# Editing a minibinder against a LysR family regulator

The target is a LysR family transcriptional regulator from Leuconostoc mesenteroides.

Target sequence, possibly a single domain: MEIKQLEYFVTAHNCGSLSKAAAKLFTTQPNVSRVIKLFEQELGSPLFERTSKGLKLTAYGKSIYSYAKKF

Starting binder: MEESEEDEEDVRLIRGIIAIFAIISAYLDRELAESGDEDVRREAAALLNRHESDSGRDIEALAGRSEEARRLAKRFRRMRRRTKRAFRRLQ

Co-folded model of the target and the binder:
């Protein structure tokens, strides 16, 4: 696990969109998605869920975000 | 069965908190090794201390709820002590 995974996770939530996060991070949306998926795999639980209204934190994701955002 | 599910959620949360602490600690240790700036060192120590306090409080609240949570809390206390010793060399 690396600092990049925290950065991408927090930015994706703050932007509300993987595409907007990719733009802010100067990378591509597929790369943002891949890094977040790897982070979720290493943590053992999804951080995001897809909803009809877009990108949303899971209950686990909300808990992790509270620690990750403090950095 | 329901106890097992709640215990699994607790353990998953504690593992996540430990992972975030480990990521931050490793990052700050690398940054401090590359910088001689006292302000950078002071800010890094303050950030880590905040994370240690919040993480420790929350982990201990869950530690009494299962054997595995208790074992992870002991692991975190050990990590915290090692990290504090490493960061004291910055003074």
């Amino acid at each position: 696990m690396e600092i990049k995974q925290l950065e991408y996770f927090v930015t994706a939530h703050n932007c509300g969109s993987l595409s907007k996060a990719a733009a802010k991070l100067f990378t591509t949306q597929p790369n943002v998605s891949r890094v977040i998926k790897l982070f979720e795999q290493e943590l053992g639980s999804p951080l995001f869920e897809r909803t009809s209204k877009g990108l949303k934190l899971t209950a686990y994701g909300k808990s992790i975000y509270s620690y990750a955002k403090k950095f | 069965m329901e106890e097992s599910e709640e215990d699994e959620e607790d353990v998953r949360l504690i593992r996540g908190i430990i992972a975030i602490f480990a990521i931050i600690s490793a990052y700050l240790d690398r940054e401090l090794a590359e910088s001689g700036d006292e302000d950078v060192r002071r800010e890094a120590a303050a950030l880590l201390n905040r994370h240690e306090s919040d993480s420790g409080r929350d982990i201990e609240a869950l530690a009494g709820r299962s054997e595995e949570a208790r074992r992870l809390a002991k692991r975190f206390r050990r990590m915290r002590r090692r990290t504090k010793r490493a960061f004291r060399r910055l003074q």

All structures and binding effects described here are computed, not measured.

## Leu13 to Met, Ile23 to Met and Asp58 to Asn

Q: In the binder's first helix, Leu13 grazes target Tyr60, Ser63 and Tyr67, while Ile23 packs against target Met1, Glu2, Ile3 and Leu6. In its second, Asp58 touches and hydrogen-bonds to Tyr67. What happens with Met13, Met23 and Asn58?

A: This mutant is predicted to bind far more weakly than the start, which is kept. No reliable complex emerges, and the loss cannot be assigned to any one edit.

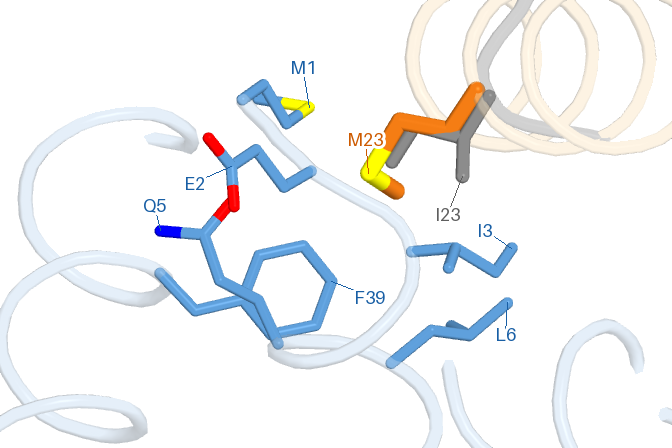
Ile23 to Met near target Met1, Glu2, Ile3 and Leu6, with the old side chain gray, the new one orange and target residues blue. Here and below, any dashes link polar atoms that lie close in one sampled model; the discussion ignores those that don't recur across predictions.

## Glu6 to Gln, Ile24 to Ala and Ser55 to Ala

Q: Binder Glu6 has no lasting target contact, Ile24 packs against target Leu6 and Phe71, and Ser55 brushes target Tyr67. How do Gln6, Ala24 and Ala55 fare together?

A: They are predicted to be beneficial, giving the best design so far. Gln6 stays free, Ala24 retains only Phe71, and Ala55 packs against Tyr67. Binder Ile20 gains target Ala68 and Phe71, and binder Phe21 also reaches Phe71. Binder Leu47 leaves Phe71, and binder Asp54 loses its salt bridge to target Lys70. Smaller side chains may let the helices settle closer, though no edit can be credited alone.

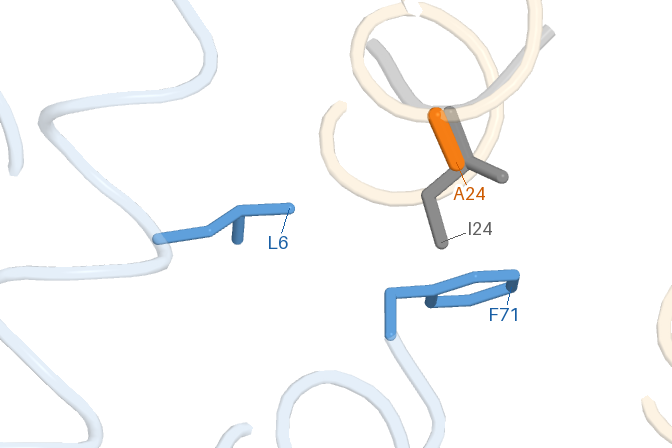
Ile24 to Ala beside target Leu6 and Phe71.

## Asp54 to Leu

Q: Binder Asp54 now has no steady partner on the target. What does leucine do here?

A: The edit is predicted to be deleterious and is dropped. Leu54 finds no partner either, so contacts do not explain the result. An exposed hydrophobic group may be less favorable than a charge.

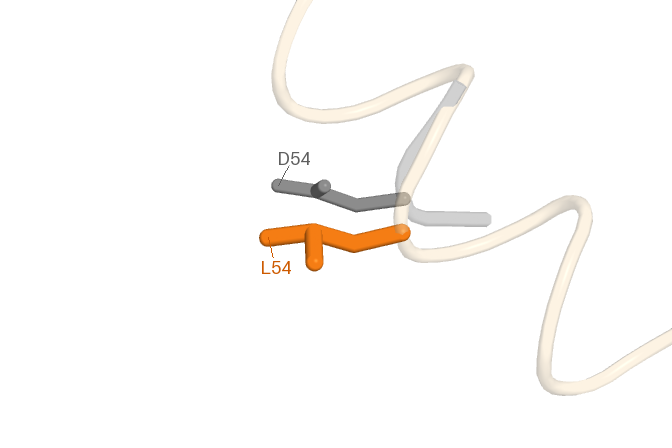
Asp54 to Leu, with no target residue close enough to draw.

## Ile17 to Thr

Q: Binder Ile17, in the first helix, rests against target Tyr67. How does threonine compare?

A: Much weaker binding is predicted, and Ile17 stays. The mutant has no dependable placement on the target. Threonine is also branched, but is smaller and polar, so it probably covers the aromatic ring poorly.

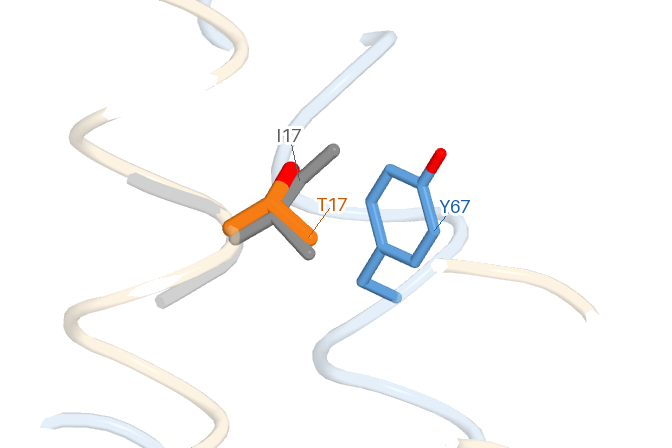
Ile17 to Thr beside target Tyr67.

## Tyr27 to Phe

Q: Further along that helix, binder Tyr27 packs against target Ile3. What follows from removing its hydroxyl?

A: The edit is predicted to be neutral and is not adopted. Phe27 also packs against Ile3, suggesting that the hydroxyl adds little.

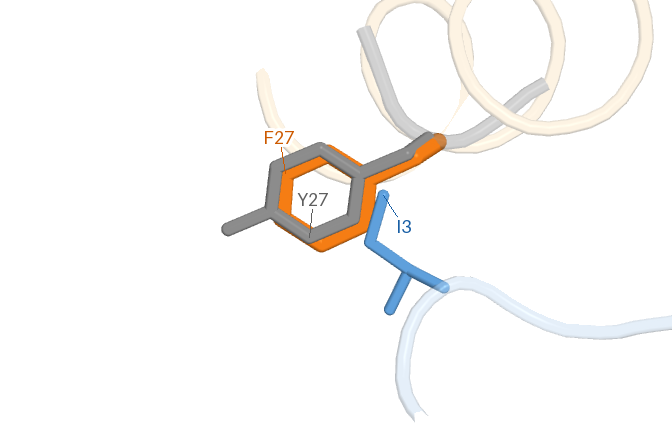
Tyr27 to Phe beside target Ile3.

## Ala19 to Ile

Q: Binder Ala19, in the first helix, touches target Met1. What is the effect of the larger isoleucine?

A: The mutant is predicted to bind more tightly and becomes the best design so far. Ile19 packs against target Leu43 instead of Met1. It likely reaches a hydrophobic surface that alanine is too short to cover.

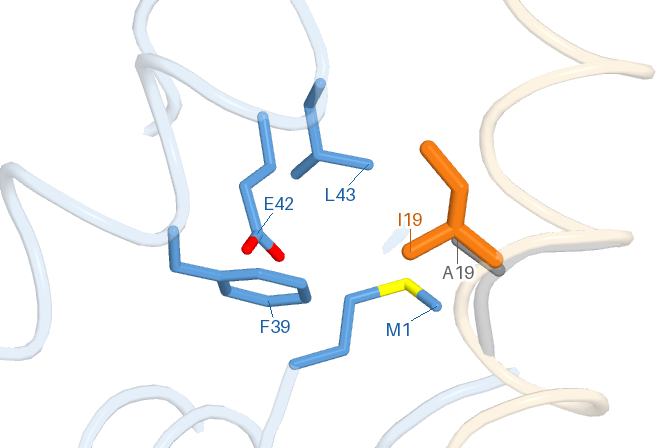
Ala19 to Ile among target Met1, Phe39, Glu42 and Leu43.

## Glu52 to Phe

Q: Binder Glu52, in the second helix, makes no regular target contact. Does an aromatic ring change the picture?

A: Predicted binding is about the same, so Glu52 remains. Phe52 is also out of contact, which probably explains why such different chemistry matters so little.

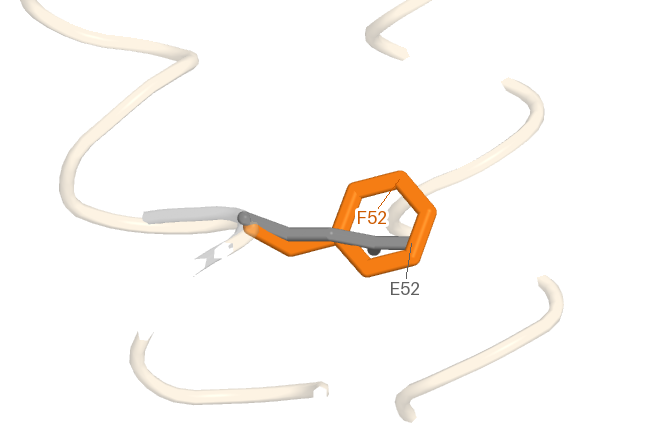
Glu52 to Phe, with no target residue within drawing range.

## Leu13 to Met, Ile19 to Val and Ile20 to Met

Q: Binder Leu13 now touches target Ser63, Ile19 touches target Leu43, and Ile20 nestles among target Leu6, Ile64, Tyr67, Ala68 and Phe71. What comes of Met13, Val19 and Met20?

A: The combination is predicted to be strongly deleterious and is discarded. It yields no trustworthy bound structure. Flexible methionine may fit the site of Ile20 poorly, but Val19 could contribute, as could Met13, which also appears in the first mutant.

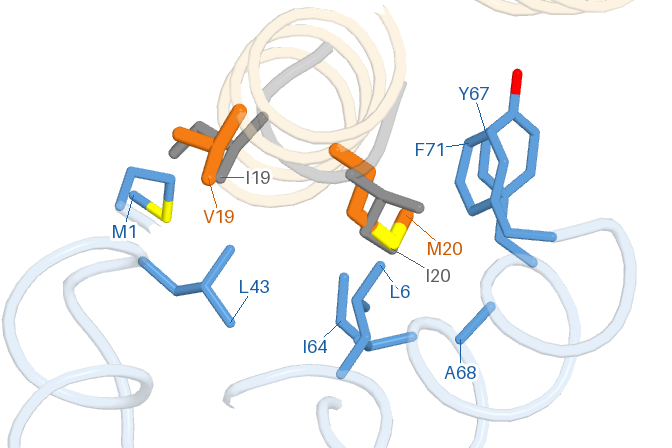
Ile20 to Met and Ile19 to Val near target Leu6, Leu43, Ile64, Tyr67 and Phe71.

## Tyr27 to Asp

Q: Binder Tyr27 still lies against target Ile3. How does a short, acidic side chain perform?

A: Tighter binding is predicted, making this the best design so far. Asp27 still packs against Ile3, so the contacts offer no explanation. A negative charge may suit the partial positive charge at the beginning of the target's first helix.

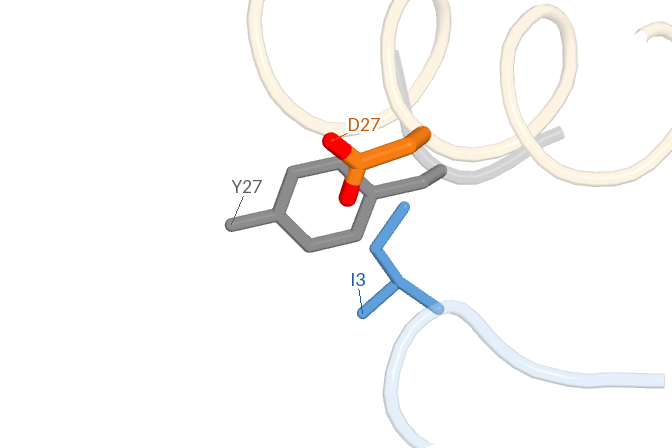
Tyr27 to Asp beside target Ile3.

## Leu48 to Phe

Q: From the second helix, binder Leu48 packs against target Phe71. What if it becomes phenylalanine?

A: The prediction barely moves, and Leu48 is retained. Phe48 meets the same partner, so either hydrophobic side chain seems adequate.

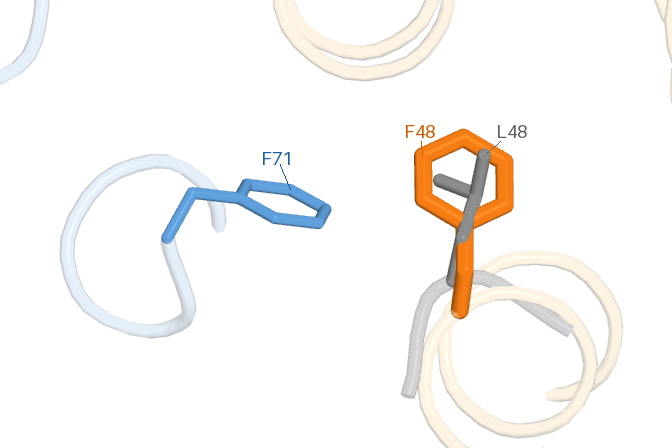
Leu48 to Phe beside target Phe71.

## Asp58 to Glu

Q: Binder Asp58 packs against target Tyr67 and hydrogen-bonds to it. What does lengthening it by one carbon do?

A: This mutant is predicted to bind far more weakly and is set aside. Glu58 loses steady contact with the target. Binder Ile20 also loses target Ala68, and binder Phe21 and Leu48 lose target Phe71. Since the charge is unchanged, the hydrogen bond probably depends on aspartate's reach and helps position the binder.

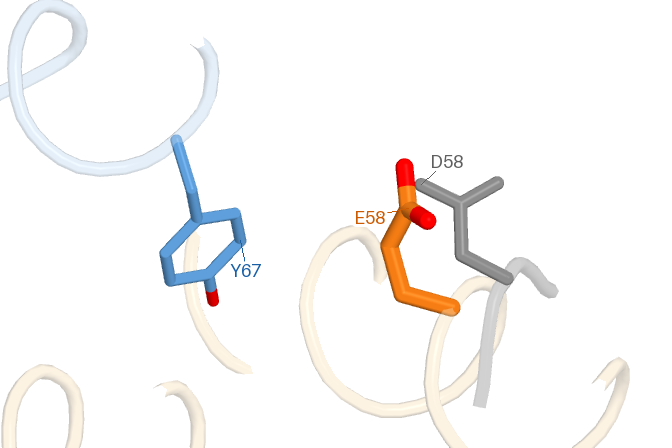
Asp58 to Glu beside target Tyr67.

## His51 to Phe

Q: Binder His51, in the second helix, lies against target Lys70 and Phe71. How does a nonpolar ring fare?

A: It is predicted to be deleterious, so His51 stays. Phe51 keeps both partners and adds target Tyr67, and binder Asp54 regains its salt bridge to Lys70. However, binder Phe21 loses Phe71 and binder Ala55 loses Tyr67. The new ring may disturb its neighbors' packing.

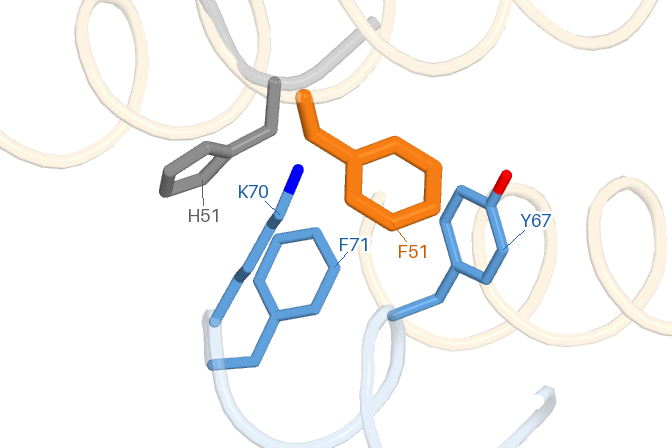
His51 to Phe near target Tyr67, Lys70 and Phe71.

## Asp27 to Glu

Q: Binder Asp27 contacts target Ile3. What happens when this acid is lengthened?

A: The edit is predicted to be neutral, and Asp27 is kept. Glu27 only skims Ile3. With both acids outperforming the aromatic residues in the predictions, charge may matter more here than packing.

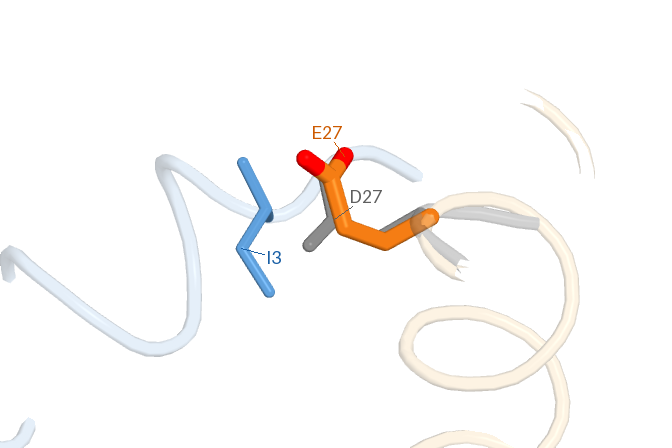
Asp27 to Glu beside target Ile3.

## Ile23 to Gln

Q: Binder Ile23 covers target Met1, Glu2, Ile3 and Leu6. What is the result with polar glutamine?

A: Predicted binding falls sharply, and the edit is rejected. Gln23 gives up those partners to touch and hydrogen-bond with target Gln5, while binder Ile20 loses target Tyr67. The new bond apparently cannot replace the fit of a branched hydrophobic side chain.

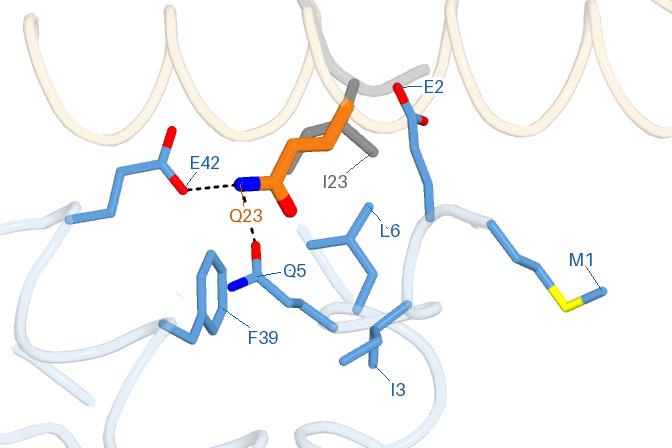
Ile23 to Gln near target Met1, Glu2, Ile3, Gln5 and Leu6.

## Ala26 to Asp

Q: Binder Ala26, next to Asp27, has no persistent target contact. What does aspartate bring here?

A: Little changes in the prediction, so Ala26 remains. Asp26 also lacks a partner, suggesting that any benefit of charge depends on its placement.

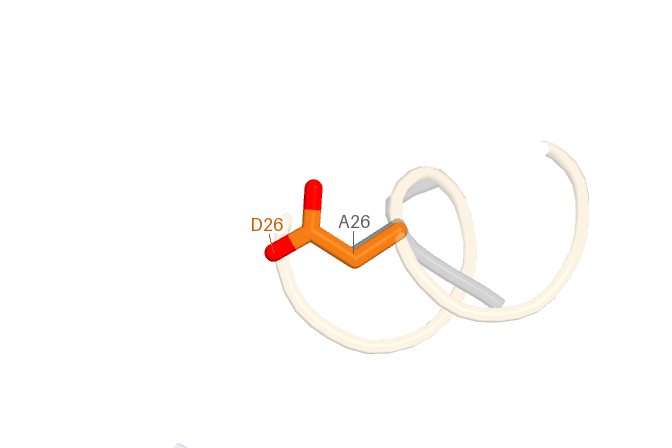
Ala26 to Asp, with no target residue near enough to show.

## Arg12 to Ala

Q: Early in the first helix, binder Arg12 packs against target Tyr60 and makes a backbone hydrogen bond with it. What happens on trimming it to alanine?

A: The mutant is predicted to bind about as tightly and is not carried forward. Ala12 loses the packing but preserves the backbone bond, so the long, charged side chain appears dispensable.

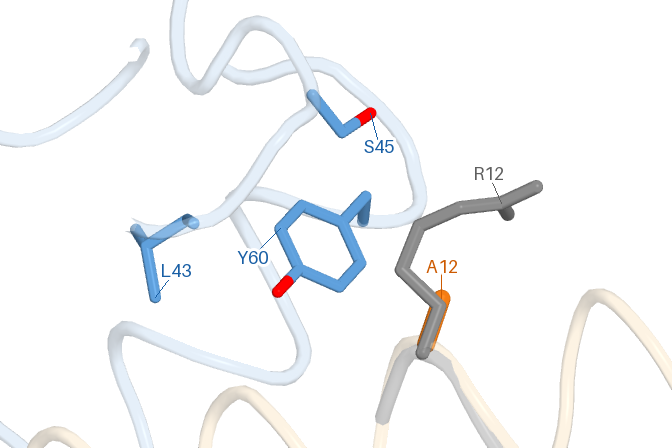
Arg12 to Ala near target Leu43, Ser45 and Tyr60.

## Arg12 to Leu

Q: How does leucine compare with binder Arg12 in that same spot against target Tyr60?

A: This too is predicted to be neutral, leaving Arg12 in place. Leu12 keeps the backbone bond and packs against target Gly44, Ser45 and Tyr60, while binder Arg15 gains a hydrogen bond to the backbone of target Leu43. The added contacts seem to count for little.

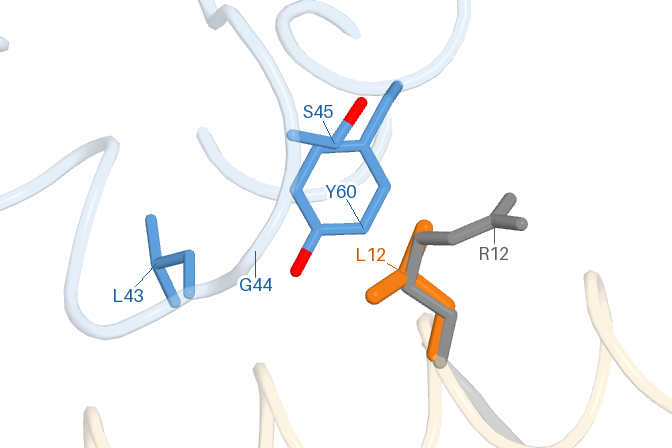
Arg12 to Leu near target Leu43, Gly44, Ser45 and Tyr60.

## Ile17 to Leu, Glu38 to Pro and His51 to Val

Q: Binder Ile17 touches target Tyr67, Glu38 in the second helix has no steady target partner, and His51 touches target Lys70 and Phe71. How do Leu17, Pro38 and Val51 fare?

A: Together they are predicted to bind more weakly and are dropped. Leu17 and Val51 keep the old partners, Pro38 has none, and the salt bridge from binder Asp54 to Lys70 returns. Binder Ile20, however, loses target Tyr67, Ala68 and Phe71. That loosened packing is a plausible cause, though it cannot be traced to one edit.

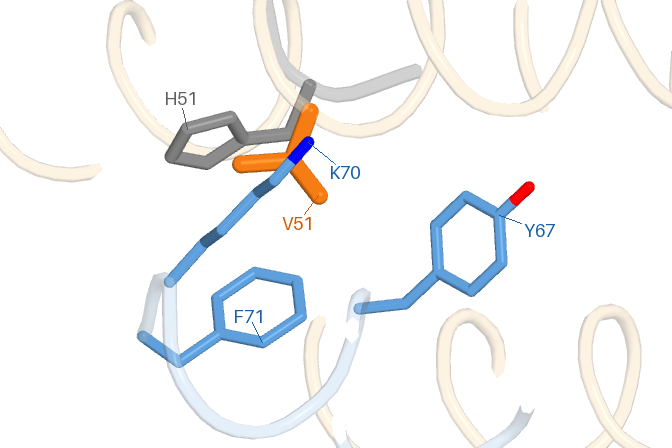
His51 to Val near target Tyr67, Lys70 and Phe71.

## The resulting design

The best design overall carries Glu6 to Gln, Ala19 to Ile, Ile24 to Ala, Tyr27 to Asp and Ser55 to Ala. It is predicted to bind far more tightly than the start, with a confidently modelled interface.

Final binder: MEESEQDEEDVRLIRGIIIIFAIASADLDRELAESGDEDVRREAAALLNRHESDAGRDIEALAGRSEEARRLAKRFRRMRRRTKRAFRRLQ

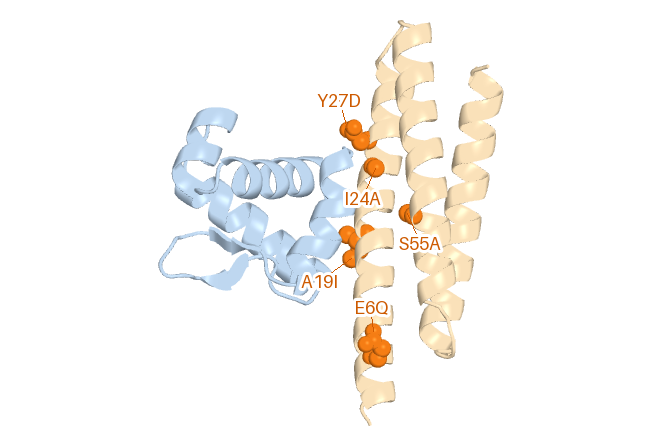
The final complex, with the target pale blue, the binder pale orange and side chains that differ from the start as orange spheres.

## What this target wants

The predictions favor branched hydrophobic side chains along the binder's first helix: Ile17 against target Tyr67, Ile19 against target Glu42 and Leu43, and Ile23 over target Met1, Glu2, Ile3 and Leu6. Binder Ile20 sits centrally among target Leu6, Ile64, Tyr67, Ala68 and Phe71, with binder Phe21 and Leu48 also covering Phe71. Alanines at binder positions 24 and 55 accompany this packing, though their effects are not separated.

The favored polar residues on the binder are Asp58, hydrogen-bonded to target Tyr67, His51 beside target Lys70 and Phe71, and an acid at position 27 near target Ile3. Binder positions 12, 26 and 52 tolerate the edits tried.

The predictions argue against polar replacements for binder Ile17 or Ile23, a longer acid at 58, phenylalanine at 51 and leucine at 54. New hydrogen bonds or salt bridges do not appear to compensate for disturbed hydrophobic packing.